Fitting a minibinder to a Rhodothermales peptidase

The surface our binder covers is a patch of beta strands, with hydrophobic side chains exposed in the middle and acidic residues around the rim. It belongs to our target, Peptidase S1 from Rhodothermales, and the sequence here may be just one domain of it.

The target: MRLFLFAALAALALPAQAQDVSAPPTFGDLELDEGFEPDPVEVSLTAGGTVTPAVSGCDYGTVAEAPDVDLYYTTSGSSTLYISAIGADDTTLLVNLPDGSWVCDDDGFGDGDPIVVIENAEDGLYDIWVGTYGDEPVEASLFISEIDPR

The starting binder, 93 residues long: ADKYIIINADLSNFDEEVVEKLREILKEYVDPNLTVYIYKDDDGRIVFYVYDNDTEEYRDMSFSEKLLNALLEEENTKTFLRFLRMMGLRRLR

Co-folded model of the target and the binder:
């Protein structure tokens, strides 16, 4: 009689960490209508975290698990939305769009500061992370604008 | 003292050279219709109190000292000018 012994070897998997679109934003919500004033809107925040973005082509820098800012944007879809950051050190941007797709940037200004340009921005929720390359938190300003800051 | 740029002396954590650089940049690049009063608040943040002499409106803005110090380094002048535009101290157009 042959006895099959299946020893379930529990693989030591490191905890999978990923950015969590459903978590409450650490630095708060914005509700903006197309044509908002003042423009730009600024949010002071501390950038960075321990999560490498789980998005192909956006795996530079590290972000917090929770979004830094959630934006509820109301628009007819004709506006371009410019999301940018200026930090005390180099920062990155990661954004989840209302349709669930991802956009990111790390150096759109060419000086280590990122900008995400969303043409024909859709109505809905944008989850925004500001990341860092180092392991230290970085003081930064997040800007949301309908006017190109470049 | 410059009528348009008024810096309170309690920016004591900034080197005198850095404060003078801040004054020079603001005098050169801030819209001439604005008066900027700069001080440190009770939480240790740097505050720009900004008065528009044309519209008679004011606003406050505050920054971490670390961010402002970084922007005042010589290699970051272009970034600091962009920051001033984004904060409404120099119009984008």
């Amino acid at each position: 009689m042959r006895l099959f012994l299946f020893a379930a070897l529990a693989a030591l998997a490191l905890p999978a960490q990923a950015q969590d679109v459903s978590a409450p934003p650490t630095f708060g919500d914005l509700e903006l209508d197309e044509g908002f004033e003042p423009d730009p809107v600024e949010v002071s925040l501390t950038a960075g975290g321990t999560v490498t973005p789980a998005v192909s082509g956006c795996d530079y820098g590290t972000v917090a698990e929770a979004p830094d800012v959630d934006l509820y944007y109301t628009t007819s879809g004709s506006s371009t939305l410019y999301i940018s950051a200026i930090g005390a050190d180099d920062t990155t941007l990661l954004v989840n769009l209302p349709d669930g797709s991802w956009v990111c940037d790390d150096d759109g200004f060419g000086d280590g500061d990122p900008i995400v340009v969303i043409e024909n921005a859709e109505d809905g929720l944008y989850d925004i992370w500001v990341g860092t390359y180092g392991d230290e938190p970085v003081e930064a300003s997040l800007f949301i604008s309908e006017i190109d800051p470049r | 003292a410059d009528k348009y740029i008024i810096i309170n002396a309690d920016l004591s954590n900034f080197d005198e050279e850095v404060v003078e650089k801040l004054r020079e940049i603001l005098k050169e690049y801030v819209d001439p219709n604005l008066t900027v009063y700069i001080y440190k608040d009770d939480d240790g943040r740097i505050v720009f109190y900004v008065y528009d002499n044309d519209t008679e409106e004011y606003r406050d803005m505050s920054f971490s000292e670390k961010l402002l110090n970084a922007l005042l380094e010589e290699e970051n002048t272009k970034t600091f000018l962009r920051f001033l535009r984004m904060m409404g101290l120099r119009r984008l157009r």

Every structure and binding effect we discuss comes from computation, and none is measured.

Two binder helices make most of the contact. The second helix lays Leu67 across target Gly87, Ala88 and Ala140. The third brings Phe83, Met86 and Met87 to target Phe143, while its Arg82 pairs with target Asp111 and Asp113. Each candidate adds mutations to the best design so far, the incumbent, and is judged against it.

We begin with alanine in place of Val50 and isoleucine in place of Met86. Predicted binding is worse than the incumbent's. Binder position 50, in a strand, has no lasting target contact either way. The shorter, branched isoleucine keeps target Phe143 but trades Pro149 for the target's own Ile86. Binder Arg45 and Met61 gain contacts, while Thr79 loses its hydrogen bond to target Asp111 and Met87 leaves Phe143. Those losses may outweigh the gains.

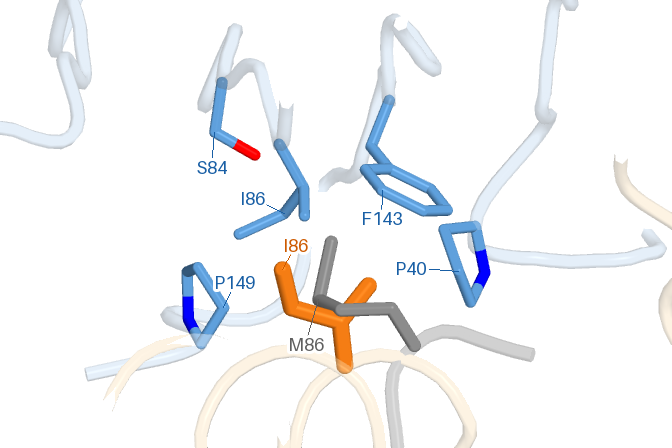
Isoleucine in place of binder Met86 near target Ile86, Phe143 and Pro149, with the old side chain gray, the new one orange and target residues blue. The close-ups each come from a single predicted structure, whose polar contacts are dashed; the text follows the consensus of the predictions, so the two can differ.

Next come tyrosine in place of Arg45, isoleucine in place of Lys66 and phenylalanine in place of Met86. This variant is predicted to be a far weaker binder, and it cannot be placed reliably on the target. Binder Lys66 had rested against target Glu139, and Met86 against Phe143 and Pro149. Losing a positive charge beside glutamate could hurt, as could a rigid ring replacing flexible methionine, but we cannot separate them.

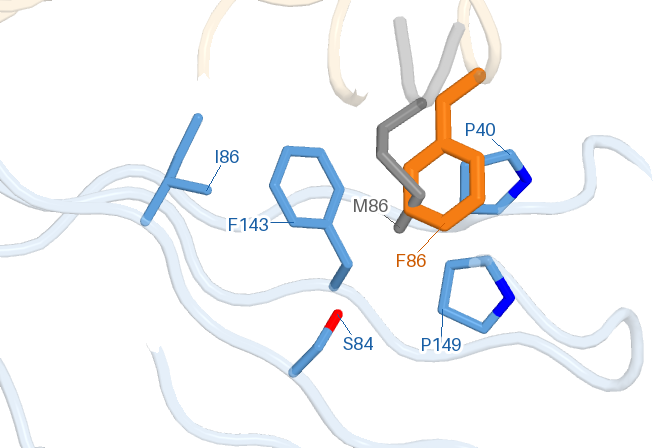
Phenylalanine in place of binder Met86, with target Pro40, Phe143 and Pro149.

Now take alanine in place of both Glu65 and Lys66, with serine in place of Thr79. The predicted effect is that binding gets neither stronger nor weaker. Binder position 65 stays off the target, and Ala66 only grazes target Ala88 and Glu139. Ser79 keeps a hydroxyl, whose hydrogen bond moves from target Asp111 to Asp113, and binder Phe83 gains target Ser141. The lysine seems dispensable in this combination, and the incumbent stays.

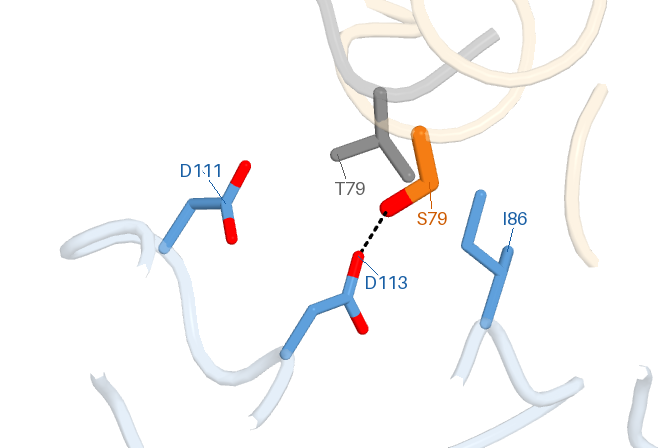
Serine in place of binder Thr79, with target Asp111 and Asp113.

Phenylalanine in place of Leu71 and tryptophan in place of Arg82 together shift predicted binding sharply for the worse. No dependable bound arrangement emerges. Binder Leu71 had touched target Ile86, and Arg82 had leaned on target Phe109 while forming salt bridges with Asp111 and Asp113. Tryptophan cannot supply that charge, a plausible cause, though the larger ring at 71 may also crowd the interface.

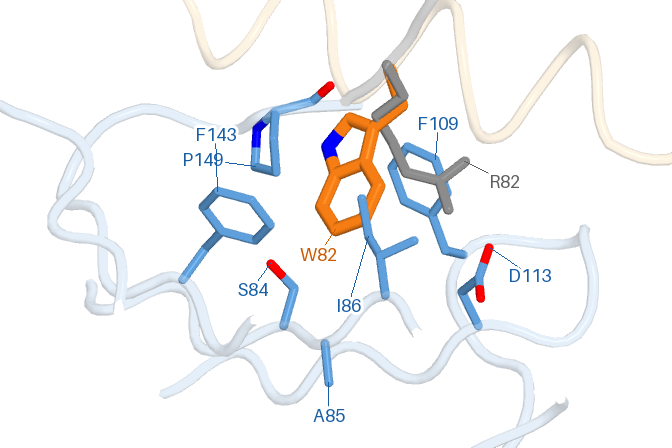
Tryptophan in place of binder Arg82, with target Phe109, Asp113 and Phe143.

Carrying valine in place of Leu71 and serine in place of Met86, the binder forms a much weaker predicted interaction, again with an uncertain position. Both mutations shrink side chains that covered hydrophobic target residues: Ile86 for the leucine, Phe143 and Pro149 for the methionine. Small, polar serine in particular would be poor cover for that surface.

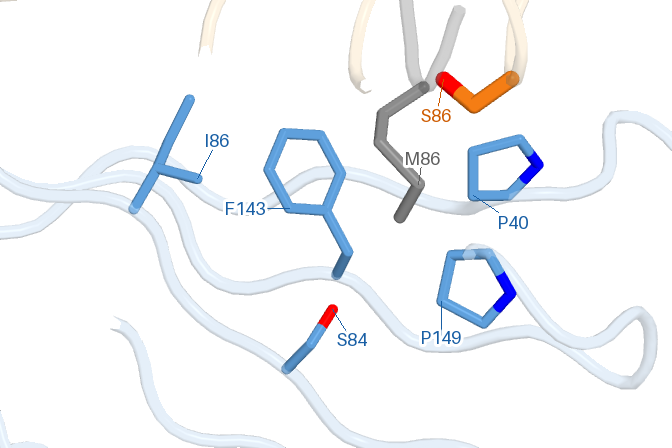
Serine in place of binder Met86, with target Pro40, Phe143 and Pro149.

With serine in place of Arg45 and valine in place of Leu92, the binder is expected to hold the target about as tightly as the incumbent does. Binder Arg45 only brushed target Ser44, and serine gives that up. Position 92, in the binder's tail, makes no regular contact before or after. Little changes at the interface, and we keep the incumbent.

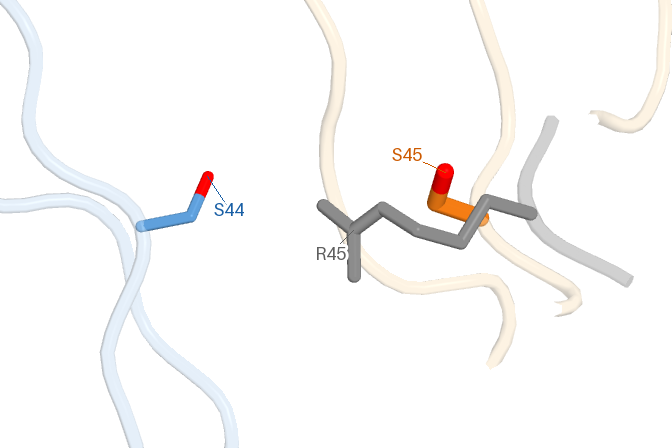
Serine in place of binder Arg45, with target Ser44.

Consider glycine in place of Ala70 and arginine in place of Asn76. Predicted binding is better than the incumbent's, and both mutations are carried forward. Binder Asn76 had no stable partner. Arginine, long and positively charged, donates hydrogen bonds to the backbone of target Gly87 and Ala88 and forms a salt bridge with Asp113. Gly70 loosens its contact with Ala88, while binder Leu67 gains target Glu139. The arginine is the natural explanation, but glycine may help by making room.

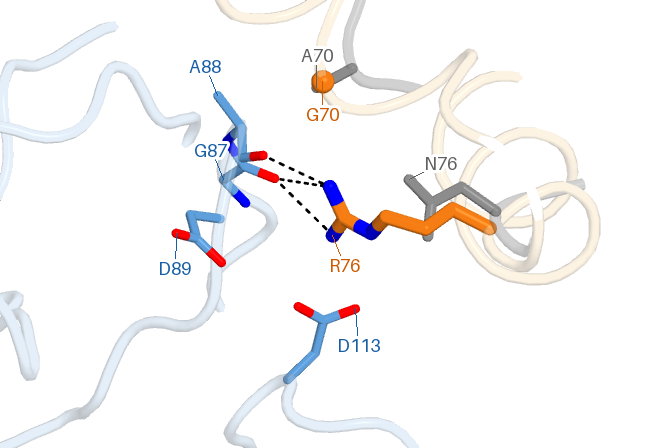
Arginine in place of binder Asn76 and glycine in place of Ala70, with target Gly87, Ala88 and Asp113.

On this new incumbent we put alanine in place of Arg45 and tyrosine in place of both Arg82 and Phe83. The result is a far weaker predicted binder, and it sits differently on the target. Binder Tyr82 spreads over hydrophobic residues, including target Phe109 and Phe143, but the salt bridge to Asp113 is gone. Tyr83 leaves target Ile86 and hydrogen bonds to Glu42, and position 45 loses its hydrogen bond to target Ser44. The new aromatic contacts apparently cannot replace the old arrangement.

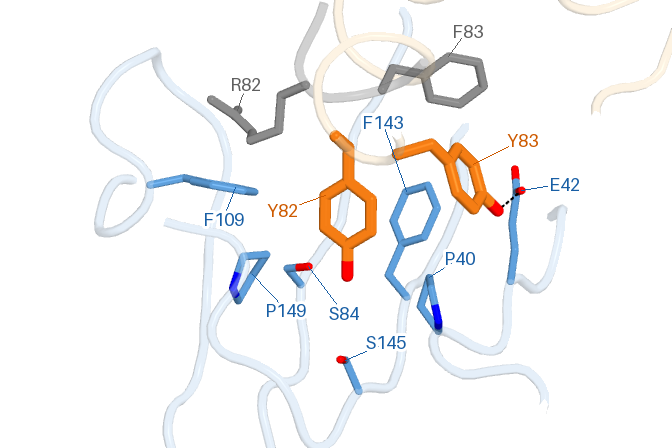
Tyrosines in place of binder Arg82 and Phe83, with target Pro40, Glu42, Phe109 and Phe143.

The expected effect of methionine in place of Phe63 and isoleucine in place of Phe83 is that binding gets much weaker. Binder Ile83 still meets target Ile86 but no longer reaches Phe143, and Arg76 loses its hydrogen bond to target Ala88. Despite some gains elsewhere, the missing ring contact probably matters. Binder Met63 just skims target Ser44, though replacing that strand's phenylalanine could also disturb the binder's fold.

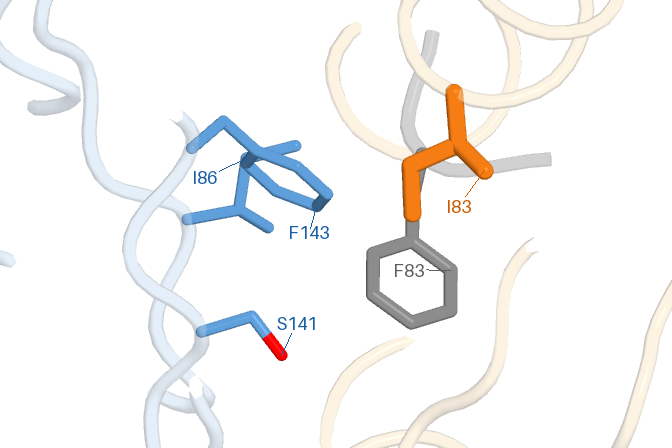
Isoleucine in place of binder Phe83, with target Ile86, Ser141 and Phe143.

Threonine in place of Ser64, valine in place of Lys66 and serine in place of Thr79 move predicted binding strongly in the unfavorable direction. Binder Thr64 draws back from target Glu139, Val66 touches Ala88 and Glu139, and Ser79 again switches to Asp113. Binder Leu67 loses target Glu139 and Ala140, and Arg76 trades Ala88 for Asp90. Since Ser79 was tolerated earlier, suspicion falls on the branched side chains, which may unsettle the start of the second helix.

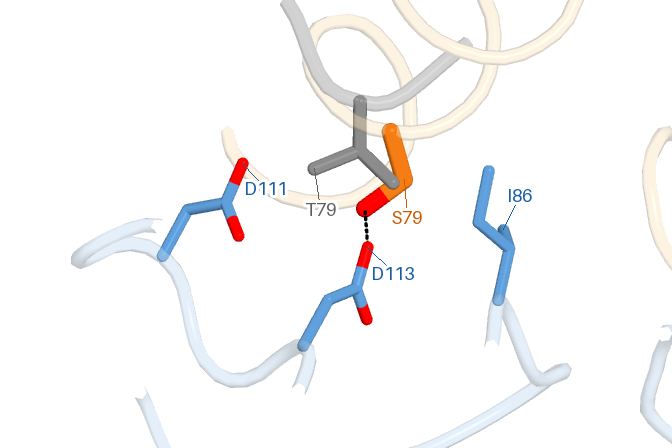
Serine in place of binder Thr79, with target Ile86, Asp111 and Asp113.

With glutamate in place of Leu71, serine in place of Arg76 and glutamine in place of Phe83, the modelled interaction is far weaker than the incumbent's, and no trustworthy complex appears. Binder Leu71 had lightly touched target Ile86 and Gly87, so glutamate puts negative charge near a hydrophobic spot on an acidic target. Serine is too short for the arginine's bonds, and glutamine removes the ring against target Ile86 and Phe143. Any of these could be responsible.

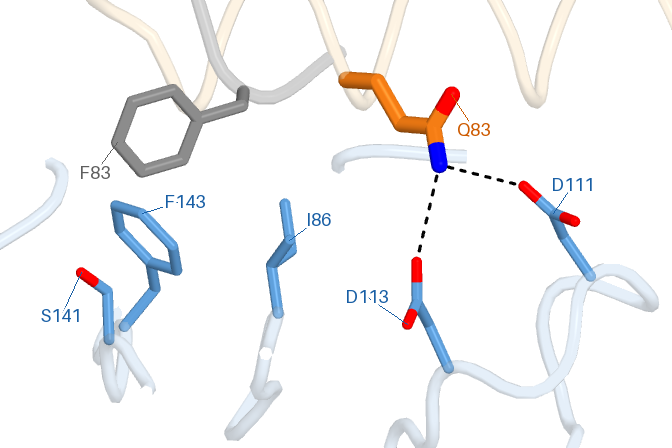
Glutamine in place of binder Phe83, with target Ile86, Ser141 and Phe143.

Given phenylalanine in place of Leu71, lysine in place of Arg76 and histidine in place of Arg82, the binder is expected to bind much less tightly. Its placement is again unresolved. Lysine keeps the charge but lacks arginine's broad, forked head for bridging the target's backbone and Asp113. Histidine is shorter and mostly neutral, a poor substitute in a salt bridge. With binder Phe71 also present, the blame remains undivided.

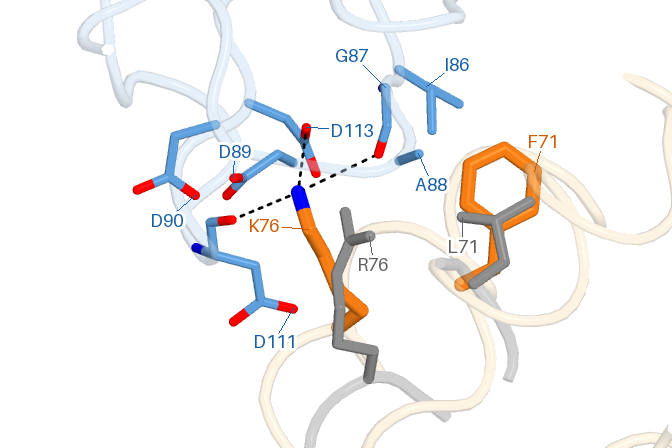
Lysine in place of binder Arg76 and phenylalanine in place of Leu71, with target Ile86, Gly87, Ala88 and Asp113.

Now we try phenylalanine in place of Leu67, arginine in place of Gly70 and valine in place of Leu71. Predicted binding falls far below the incumbent's. Binder Phe67 loses target Ala140, and Arg70 and Val71 both lie against target Ala88, the valine having left Ile86 and Gly87. Binder Arg45 and Ser64 gain polar bonds to target Glu139 as Lys66 lets go of it. Perhaps this flat stretch has little room for added bulk.

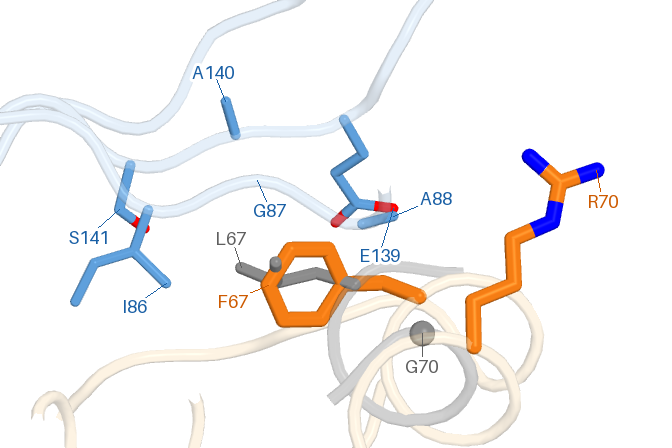
Phenylalanine in place of binder Leu67 and arginine in place of Gly70, with target Gly87, Ala88, Glu139 and Ala140.

Alanine in place of both Val50 and Lys66 gives a far weaker predicted binder, with no convincing position on the target. Binder Lys66 had touched target Glu139, while Val50 was outside the interface. Each mutation has appeared before without such a collapse, so contacts alone do not explain this.

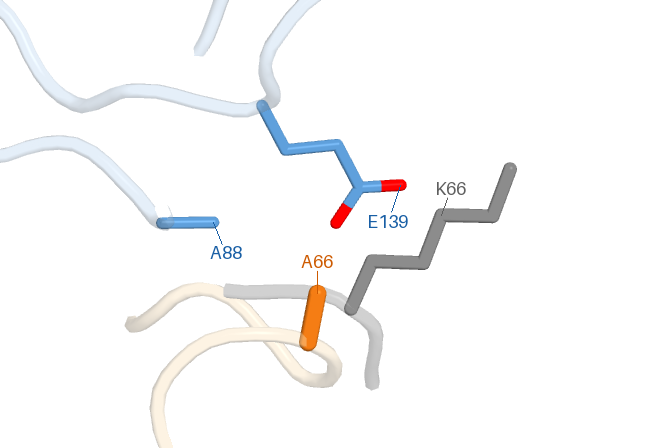
Alanine in place of binder Lys66, with target Ala88 and Glu139.

With arginine in place of Lys78 and isoleucine in place of Met86, binding is predicted to get weaker. Yet binder Arg78 forms a salt bridge with target Asp111 where lysine had no firm contact, and Arg76 gains target Asp89 and Asp90. The isoleucine keeps target Phe143 and Pro149 but loses Pro40, which methionine touches in the incumbent. That loss may count; evidently an added salt bridge guarantees nothing.

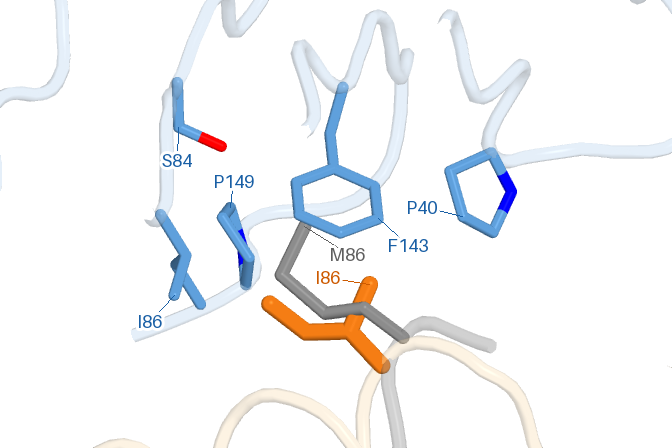
Isoleucine in place of binder Met86, with target Pro40, Ile86, Phe143 and Pro149.

Aspartate in place of Val18, serine in place of Thr79 and isoleucine in place of Met86 shift predicted binding favorably, and this candidate becomes the incumbent. The isoleucine now retains target Pro40 along with Phe143 and Pro149. Binder Ser79 bonds to target Asp113 instead of Asp111, Phe83 adds Ser141, and Arg76 exchanges its Ala88 hydrogen bond for contact with Asp89 and a salt bridge to Asp90. Position 18, in the binder's first helix, stays clear of the target. The serine and isoleucine have each appeared in losing candidates, so credit belongs to the combination.

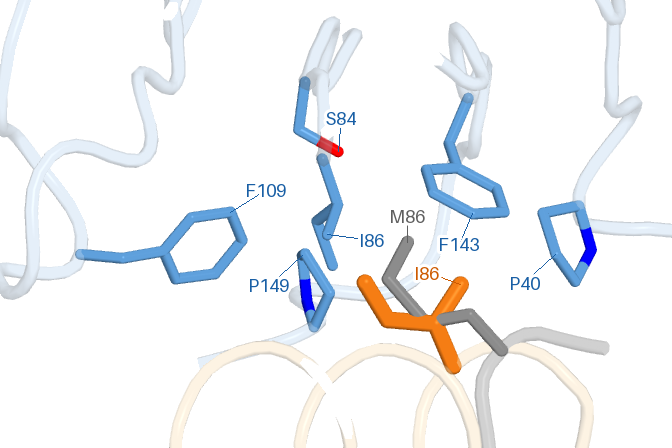
Isoleucine in place of binder Met86, with target Pro40, Phe109, Phe143 and Pro149.

Carrying valine in place of Ile38, lysine in place of Arg59 and arginine in place of Lys78, the binder forms a weaker predicted interaction than the incumbent. Binder strand positions 38 and 59 remain off the target. Arg78 turns the lysine's simple contact with target Asp111 into a salt bridge, and binder Ser64 touches target Glu139. These gains leave the decline unexplained.

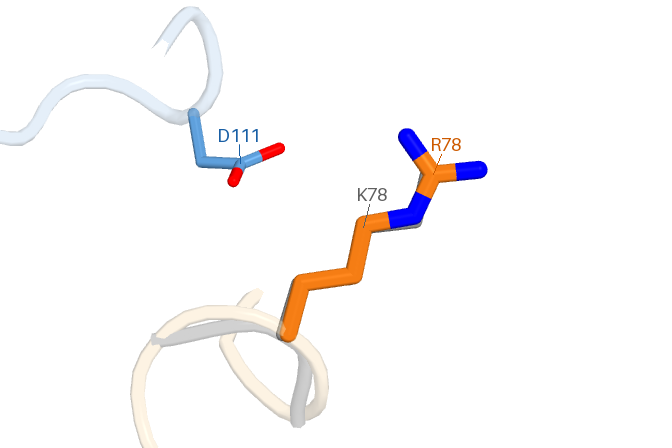
Arginine in place of binder Lys78, with target Asp111.

Our best design therefore carries Asp18, Gly70, Arg76, Ser79 and Ile86. Its predicted binding is far better than the starting binder's, and its interface is modelled with confidence.

The final binder: ADKYIIINADLSNFDEEDVEKLREILKEYVDPNLTVYIYKDDDGRIVFYVYDNDTEEYRDMSFSEKLLNGLLEEERTKSFLRFLRIMGLRRLR

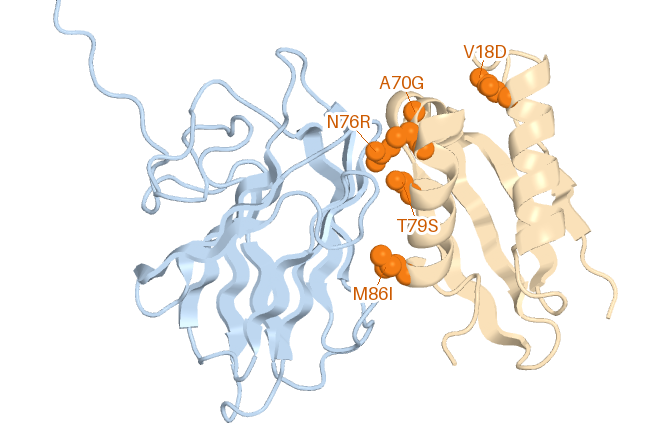
The whole final complex, with the target pale blue, the binder pale orange and side chains that differ from the start as orange spheres.

So what does this target want? The predictions favor arginine at binder positions 76 and 82, facing the acidic loops that hold target Asp90, Asp111 and Asp113, with a small hydroxyl-bearing residue at 79. For the hydrophobic middle, they favor phenylalanine at binder 83, against target Ile86 and Phe143, with methionine at 87. Binder 86 suits methionine or, in suitable company, isoleucine, covering target Pro40, Phe143 and Pro149. On the binder's second helix, they favor leucines at 67 and 71, a small residue at 70, and keeping Lys66 beside target Glu139.

They argue against rings at binder 82, against replacing Phe83 or Leu71, against serine or phenylalanine at 86, and against added bulk over target Ala88. Arginine at 78 brings no predicted advantage despite its salt bridge. Because every candidate changes several residues, these preferences are inferences from combinations.